The target is Translin from Archaeoglobus (possibly a single domain of it), and the binder is a 63-residue miniprotein.

Target sequence: MRIEDCRVRLEELERAREELLKLSRELRILASKAIVAIHEDKFELADENIMKGAEIIARLREFQRFPEIFSITLEPMQEFAEAIFFEKAVKGDFDFSMDFEISHSAFITGLADAIGELRRFALSKMISNELEKAEEILGIMERIYSELLSFASFPDKLVPNLRQKLDVARAGIERTKSDLLTAKLYASLDRNR

Starting design: GEEEIEEMMAKALEMIENGEDKDDVFNPMLATRRAVRRSGSKKLDKQWKPLYRKYVKFLAENP

This is the structural model for those sequences.
């Protein structure tokens, strides 16, 4: 290895990094749009954004040969996984799998983050008096949490912030239980009038 | 009365527009929806729907 070999590689990494940042920004936008669409019950629009995001994922995988910068993709992949798992959960699909590969940590941490989106979805259903749906979502939140508990034993460097994300998820689950009881109480009182 | 319920809707909307904590907006929204339903008012029900749509969008927004 010579000094000039370092210059050539670093110039290549600089160009690759610029493209990774661009693709990562695009993926985050698509994930955000999918999540919004899911909350609005616009599943065709959500699916369209997810399909576009899958194309970005395929392009991101080509950058695995640049391990020095590949970590740029972890948060975007996590957010995209969150959108996918959020939609699956809302549709009652408990097979949290996908047809393409992302970083394993992003898969797990994205699934953990989906619990937060599920809480928000359940809140909207409680307000619209869809209490059976809200209770179904709460059950899904608990199932996901239970499946992820054993992953908390992995070192933080391998699965970043998972323990913190699960603590947040646990608090969200308990708050959702309380909110659902309040909503059910009001529904019961209104029926008895 | 009807004016009181309209004031409840205005307060919930203000909390949403000010970007208050999503967890703090839930109880005002729940109480407002309950008051609208108990009123039996078609006018208030029509006013409720756009507020609910704004609430859903608010929940969908990142923090």
């Amino acid at each position: 290895m010579r000094i000039e070999d370092c210059r050539v590689r670093l110039e290549e990494l600089e160009r690759a990094r610029e493209e990774l940042l661009k693709l990562s920004r695009e993926l985050r936008i698509l994930a955000s749009k999918a999540i919004v669409a899911i909350h609005e019950d616009k599943f065709e629009l959500a699916d369209e954004n997810i399909m576009k995001g899958a194309e970005i994922i395929a392009r991101l995988r080509e950058f695995q040969r640049f391990p020095e910068i590949f970590s740029i993709t972890l948060e975007p992949m996590q957010e995209f996984a969150e959108a996918i798992f959020f939609e699956k959960a809302v549709k009652g699909d408990f097979d949290f799998s996908m047809d393409f590969e992302i970083s394993h940590s992003a898969f797990i941490t994205g699934l953990a983050d989906a619990i937060g989106e599920l809480r928000r979805f359940a809140l909207s259903k409680m307000i619209s008096n869809e209490l059976e749906k809200a209770e179904e979502i709460l059950g899904i939140m608990e199932r996901i949490y239970s499946e992820l508990l054993s992953f908390a034993s992995f070192p933080d460097k391998l699965v970043p912030n998972l323990r913190q994300k699960l603590d947040v998820a646990r608090a969200g689950i308990e708050r959702t239980k309380s909110d659902l009881l309040t909503a059910k109480l009001y529904a019961s009182l209104d029926r008895n009038r | 009365g009807e004016e009181e319920i309209e004031e409840m809707m205005a307060k919930a909307l203000e909390m949403i527009e000010n970007g208050e904590d999503k967890d703090d907006v839930f109880n005002p929204m729940l109480a407002t929806r309950r008051a609208v339903r108990r009123s039996g008012s078609k006018k208030l029900d029509k006013q409720w729907k756009p507020l609910y749509r704004k609430y859903v969008k608010f929940l969908a927004e990142n923090p």

None of what follows has been tested at the bench: the structures and the effects of the substitutions alike are computed predictions.

Round 1 substitutes p.Lys22Ile in the starting design, which serves as the first parent. Predicted affinity: up, by a large margin. Position 22 is on the binder's second helix, where Lys22 lies against the target's Arg120, placing two positive charges close together. Ile22 still packs against Arg120 but brings no charge, so the likely gain is relief from that repulsion. Nearby, the backbone hydrogen bond from the binder's Glu61 to Arg120 gives way to backbone hydrogen bonds from Asn62 and Pro63. Ile22 is carried forward in the new parent.

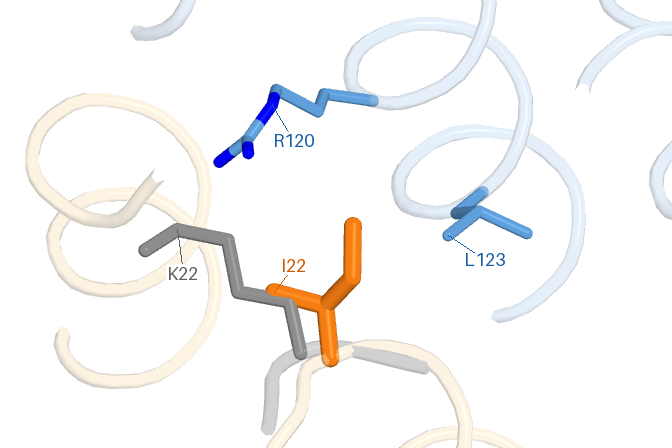
Close-up of p.Lys22Ile with the target's Arg120 and Leu123; the old side chain is gray, the new one orange and the target's residues blue. Each close-up shows one of several predicted models, with close polar atoms joined by dashes; only those that persist from model to model count as bonds in the text.

Round 2 makes two substitutions in the middle of helix 2, p.Met29Val and p.Leu30Val. Together, these changes are predicted to hurt binding badly. In the parent, Met29 packs on the target's Ile127, while Leu30 packs on Ile127, Ala183 and Tyr186. Val29 keeps its contact; Val30 keeps Ile127 and Tyr186 but loses Ala183. The binder's Tyr52 also stops packing on the target's Ser124. Valine is smaller than either residue it replaces, so the pair probably fills this greasy surface less completely. Since the two were changed together, the damage can't be assigned to one of them. The parent stays as it was.

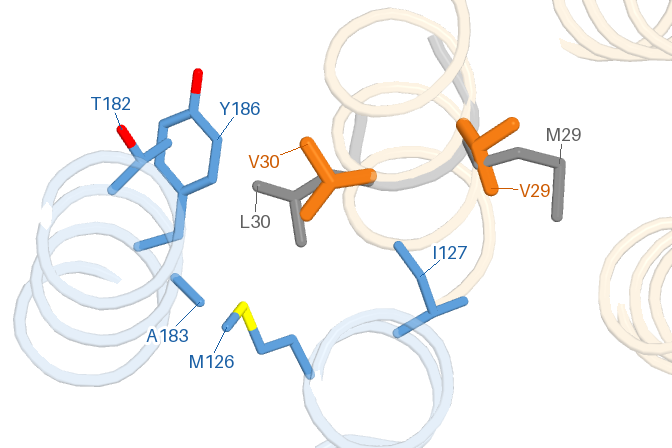
Close-up of p.Leu30Val and p.Met29Val with the target's Met126, Ile127, Thr182, Ala183 and Tyr186.

Round 3 moves to helix 3 with p.Tyr55Met and p.Ala60Val. The double mutant should bind the target far less avidly than the parent, according to the model. Tyr55 packs on the target's Ile127, and Met55 does so too, adding Ser124. Ala60 sits against the target's Val36 and His39, and Val60 touches the same two residues. The local contacts therefore don't explain the drop. The changes lie elsewhere: the binder's Leu30 loses Ile127, Leu59 loses Leu123, and Arg38 loses its salt bridge with Asp190, while Ile22 gains Leu123. One possible reading is that the new side chains disturb how the helices settle on the target, but neither can be singled out. The parent is unchanged.

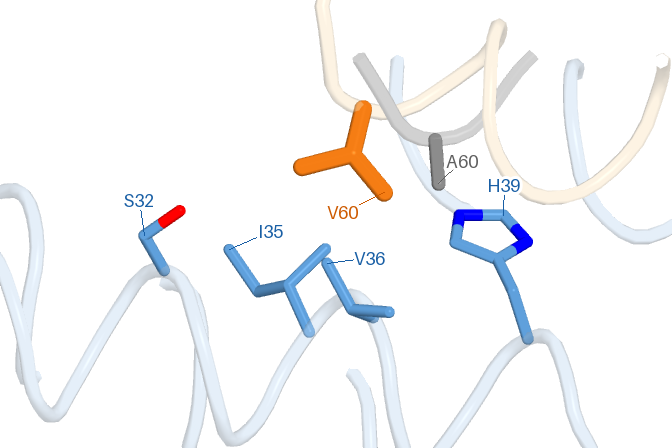
Close-up of p.Ala60Val with the target's Ser32, Ile35, Val36 and His39.

Round 4 tries p.Asp23Ala on helix 2. Predicted affinity: flat. Asp23 forms salt bridges with two target arginines, Arg119 and Arg175, and packs on the latter. Ala23 has no charge to offer and keeps only a backbone hydrogen bond to Arg175. Elsewhere, the binder's Lys57 picks up a salt bridge with the target's Glu40, while Arg33 loses its packing on Ile127 and Arg38 its salt bridge with Asp190. The level result suggests that Asp23's charge pairs, sensible as they look, add little on balance. With no gain to keep, the parent retains Asp23.

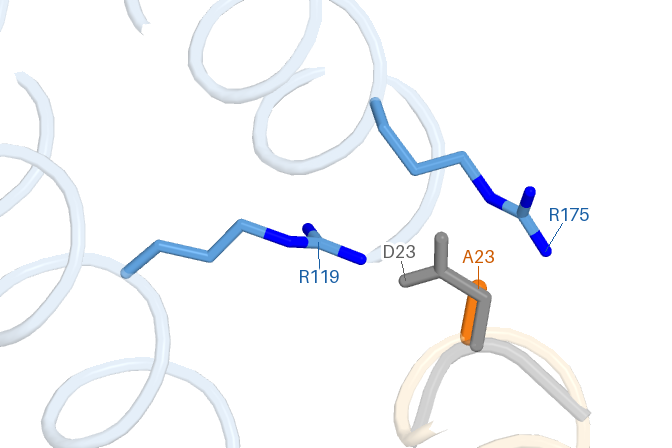
Close-up of p.Asp23Ala with the target's Arg119 and Arg175.

Round 5 returns to position 22 with p.Ile22Met. The change is predicted to be neutral for binding. Both residues are uncharged and nonpolar, and both pack on the target's Arg120, which probably explains why the model hardly distinguishes them. Lys57 again gains a salt bridge with the target's Glu40, without a visible benefit. The parent keeps Ile22.

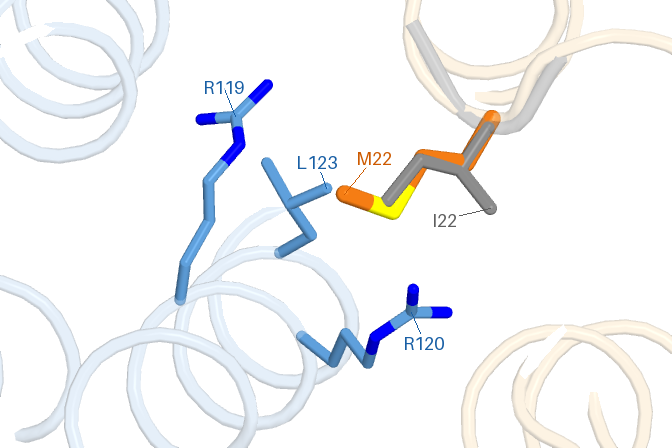
Close-up of p.Ile22Met with the target's Arg119, Arg120 and Leu123.

Round 6 substitutes p.Leu59Ile, near the end of helix 3. This mutant should bind the target less avidly than the parent, the model says. Leu59 packs on the target's Arg120, Leu123 and Ser124, and its backbone hydrogen-bonds to Arg120. Ile59 holds on only to the packing against Arg120. Leucine and isoleucine are equally greasy and equal in size, so the difference is probably one of shape: the branch sits in a different place along the side chain. Away from the site, Tyr55 gains Ser124, but Leu30 loses Ile127 and Arg38 loses its salt bridge with Asp190. Leu59 stays in the parent.

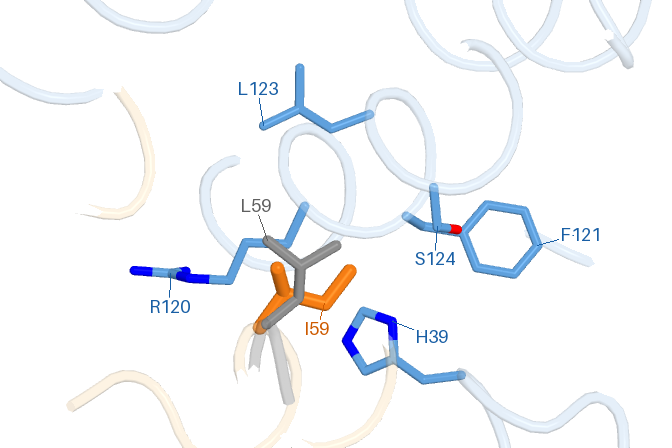
Close-up of p.Leu59Ile with the target's His39, Arg120, Phe121, Leu123 and Ser124.

Round 7 pairs p.Ile22Gln with p.Arg38Val, both on helix 2. Predicted affinity: down, and steeply. Gln22 swaps greasy packing on the target's Arg120 for a hydrogen bond to it. Arg38 has a salt bridge with the target's Asp190; Val38 can't form one, and instead packs on Arg193 and makes a backbone hydrogen bond to it. The binder also loses the backbone hydrogen bonds from Asn62 and Pro63 to Arg120, along with Arg33's packing on Ile127. Giving up a nonpolar contact and a charge pair at once plausibly costs more than the new hydrogen bonds return, though the round can't say which substitution matters more. The parent carries on unaltered.

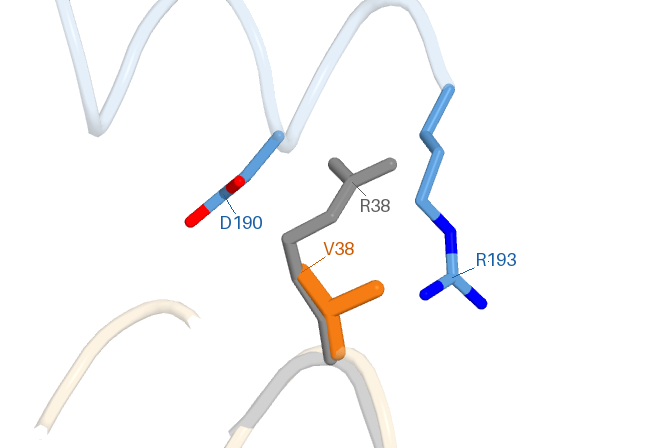
Close-up of p.Arg38Val with the target's Asp190 and Arg193.

Round 8 tests p.Asp23Tyr. The change is predicted to hurt binding. Tyr23 gives up the salt bridges with the target's Arg119 and Arg175, but packs on Arg119, Arg120 and Leu123 and hydrogen-bonds to Arg120. On paper that looks like a fair trade. However, the binder's Leu59 loses its contact with Leu123, a residue Tyr23 now touches. Alanine at this position also removes the salt bridges and comes out level, so the lost charge alone is a poor explanation; the bulk of the tyrosine is the likelier problem. Asp23 remains in the parent.

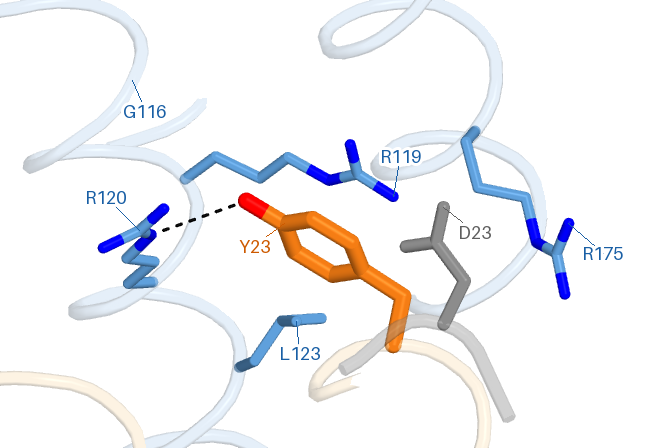
Close-up of p.Asp23Tyr with the target's Gly116, Arg119, Arg120, Leu123 and Arg175.

Round 9 makes a small alteration on helix 3, p.Ala60Ser. The mutant should bind the target just as the parent does, by the model's estimate. Ser60 packs on the target's Val36 and His39, exactly as Ala60 does. Serine is only slightly larger than alanine, so the site probably accommodates it without rearranging, and its polar group finds no new partner. The parent keeps Ala60.

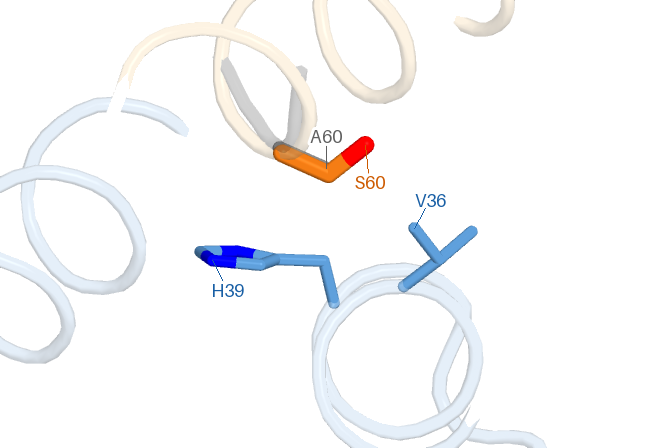
Close-up of p.Ala60Ser with the target's Val36 and His39.

Round 10 substitutes p.Val56Met, also on helix 3. Predicted affinity: sharply down. Val56 packs on the target's His39 and Glu40; Met56 keeps His39 and loses Glu40. One lost contact seems a thin explanation for so large a drop. Methionine is longer and more flexible than valine, so it may simply fit this spot poorly, but the contacts don't settle the matter. Val56 stays.

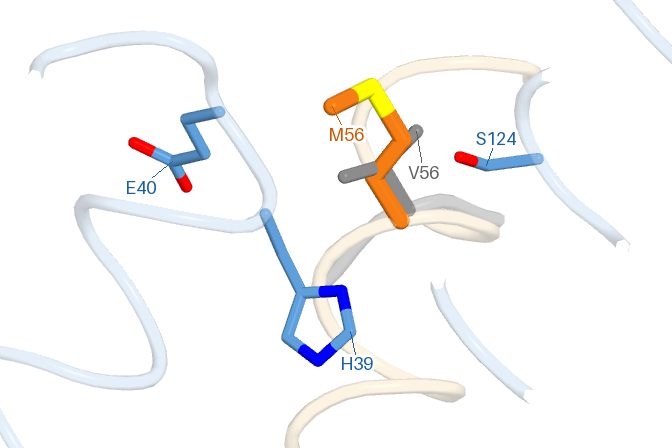
Close-up of p.Val56Met with the target's His39, Glu40 and Ser124.

Round 11 trims position 22 with p.Ile22Ala. The change is predicted to hurt binding badly. Ile22 packs on the target's Arg120, whereas Ala22 has no lasting contact with the target at all. Methionine holds its own here and alanine does not, which suggests that the site needs a nonpolar side chain long enough to reach the arginine. The parent still carries Ile22.

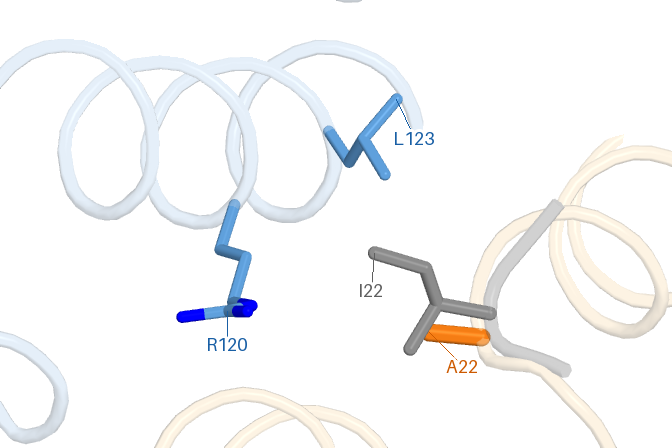
Close-up of p.Ile22Ala with the target's Arg120 and Leu123.

Round 12 changes two neighbours on helix 3, p.Leu59Gln and p.Ala60His. The double mutant should bind the target much less avidly than the parent, in the model's view. Gln59 keeps the backbone hydrogen bond to the target's Arg120 and the packing on it, and its side chain adds hydrogen bonds to Arg120's backbone and to Ser124. What it loses is the packing on Leu123. His60 hydrogen-bonds to the target's Ser32 and packs on Ile35 and Val36, but leaves His39. Elsewhere, Leu30 loses Ile127 and Pro63 its backbone hydrogen bond to Arg120. The extra hydrogen bonds evidently don't make up for the disruption, perhaps because polar groups replace nonpolar packing. The two effects can't be separated, and the parent stands.

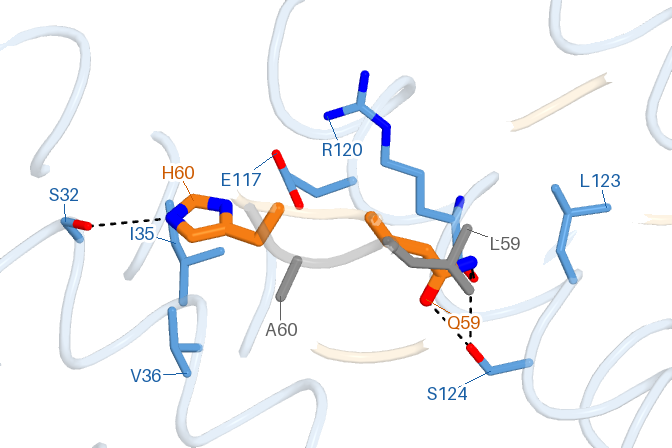
Close-up of p.Leu59Gln and p.Ala60His with the target's Ser32, Ile35, Val36, Glu117, Arg120, Leu123 and Ser124.

Round 13 replaces two neighbouring arginines on helix 2 with p.Arg33Met and p.Arg34His. Predicted affinity: up, by a clear step. Arg33 packs on the target's Ile127; Met33 does too, and adds Asn129. Arg34 packs on Tyr186 and Asp190 and has a salt bridge with Asp190. His34 exchanges the salt bridge for a hydrogen bond to Asp190, keeps both packing contacts and adds Ala187. The binder's Ala31 now touches Tyr186 as well. A nonpolar side chain suits Ile127, and the smaller, aromatic histidine may sit more easily beside Tyr186, but the credit belongs to the pair. Met33 and His34 both enter the new parent.

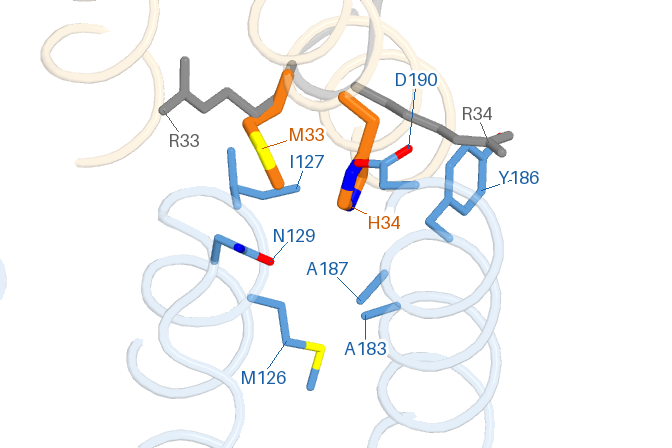
Close-up of p.Arg34His and p.Arg33Met with the target's Met126, Ile127, Asn129, Ala183, Tyr186, Ala187 and Asp190.

Round 14 combines p.Ala31Tyr on helix 2 with p.Ala60Glu on helix 3. Together, they are predicted to hurt binding severely. Tyr31 still packs on the target's Tyr186, as Ala31 does, but the binder's Leu30 loses its own contact with that residue. Glu60 still packs on Val36 and His39, yet its negative charge lies close to the target's Glu40. Crowding at one site and repulsion at the other are both plausible causes, and this round can't divide the blame. The parent is retained.

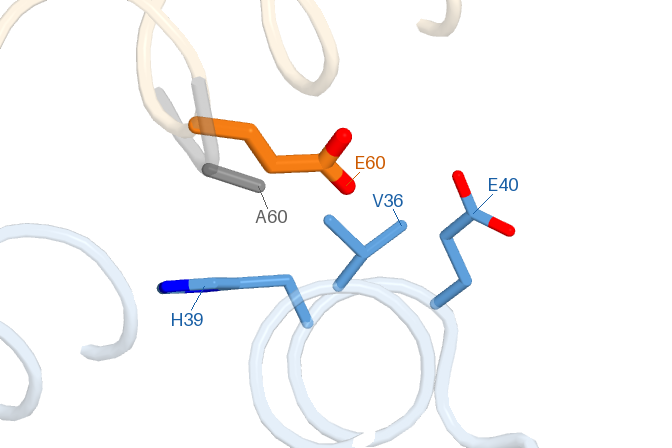
Close-up of p.Ala60Glu with the target's Val36, His39 and Glu40.

Round 15 joins p.Glu3Lys on helix 1 to p.Ala31Ile on helix 2. The double mutant should bind the target about as well as the parent, the model suggests. Position 3 has no steady contact with the target before or after, so its reversed charge has no obvious partner there. Ile31 packs on the target's Tyr186, just as Ala31 does. Lys57 once more gains a salt bridge with Glu40, and once more no improvement follows. The extra bulk of isoleucine apparently buys nothing, although two opposing small effects could also cancel. The parent keeps Glu3 and Ala31.

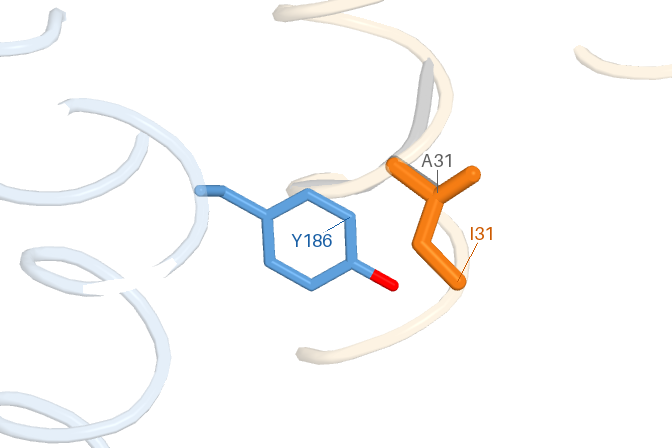
Close-up of p.Ala31Ile with the target's Tyr186.

Round 16 places a long, charged side chain on helix 3 with p.Ala60Arg. Predicted affinity: down. Arg60 still packs on the target's Val36 and His39, so the local contacts look intact, but the binder's Ile22 loses its packing on Arg120. A large, positively charged residue in a spot that suits alanine or serine probably pushes the fit out of place. Ala60 remains in the parent.

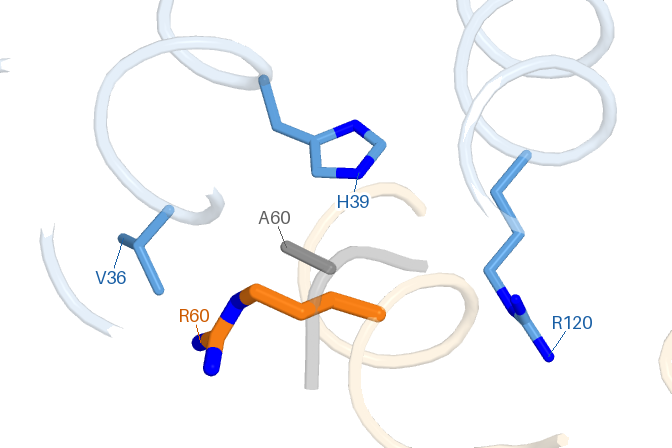
Close-up of p.Ala60Arg with the target's Val36, His39 and Arg120.

Round 17 makes two conservative swaps on helix 3, p.Trp48Phe and p.Arg53Lys. The pair is predicted to be neutral for binding. Trp48 packs on the target's Ile127, and the smaller Phe48 does the same. Position 53 has no steady contact with the target in either form, and its positive charge is preserved. An aromatic ring at 48 seems to be enough for this contact. The parent keeps Trp48 and Arg53.

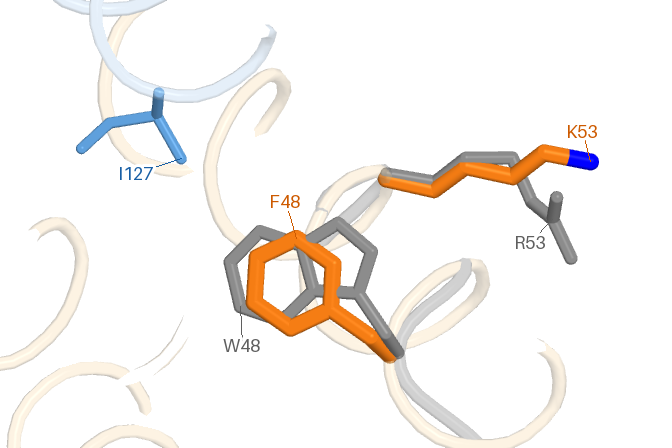
Close-up of p.Trp48Phe and p.Arg53Lys with the target's Ile127.

Round 18 adds a single hydroxyl group on helix 2 with p.Phe26Tyr. The mutant should bind the target less avidly than the parent, by prediction. Phe26 packs on the target's Leu123, Met126, Ile127 and Asp179. Tyr26 keeps all four contacts, and its side chain gains a hydrogen bond to the backbone of Asp179. Meanwhile, Ile22 loses its packing on Arg120. The likely reason is that a polar group is poorly placed in such a nonpolar neighbourhood, and one hydrogen bond doesn't cover the cost. Phe26 stays.

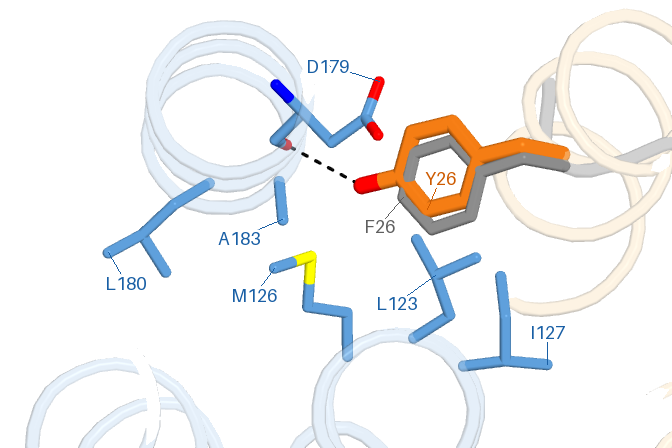
Close-up of p.Phe26Tyr with the target's Leu123, Met126, Ile127, Asp179, Leu180 and Ala183.

The best design overall is therefore the parent from round 13, which carries p.Lys22Ile, p.Arg33Met and p.Arg34His. It is predicted to bind far better than the starting design.

Final design: GEEEIEEMMAKALEMIENGEDIDDVFNPMLATMHAVRRSGSKKLDKQWKPLYRKYVKFLAENP

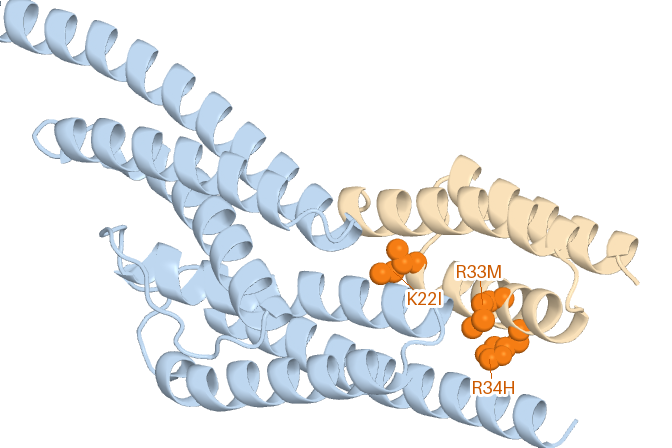
The whole final complex, with the target in pale blue, the binder in pale orange, and the side chains that differ from the starting design shown as orange spheres.

What does this face of Translin want from a binder? The predictions favor a nonpolar core on helix 2, aimed at the target's Leu123, Met126, Ile127, Ala183 and Tyr186. Position 26 prefers phenylalanine to tyrosine. Positions 29 and 30 are better left as methionine and leucine than both cut back to valine, though which one matters more is unknown. Methionine at 33 and histidine at 34 are favored as a pair.

Beside the target's Arg120, position 22 wants an uncharged, nonpolar side chain with some reach: isoleucine and methionine score alike, while lysine and alanine do much worse. Glutamine also fares badly there, but only alongside a change at 38, so its own share is uncertain. The same doubt covers Arg38, whose salt bridge with the target's Asp190 seems worth keeping until it is tested alone.

On helix 3, leucine at 59 and valine at 56 are favored over the alternatives tried. Position 60 wants something small: alanine and serine are equivalent, arginine is worse, and valine, histidine and glutamate all appear in pairs that fail by a wide margin. An aromatic residue at 48 appears sufficient.

The broader caution concerns polar additions. At positions 23, 26 and 59, new hydrogen bonds accompany weaker predicted binding, and at 23 even a pair of salt bridges can go without a net loss. For this target, the predictions reward nonpolar side chains of the right size and shape more reliably than extra polar contacts, and they warn against bulk where the binder sits close and against positive charge next to Arg120.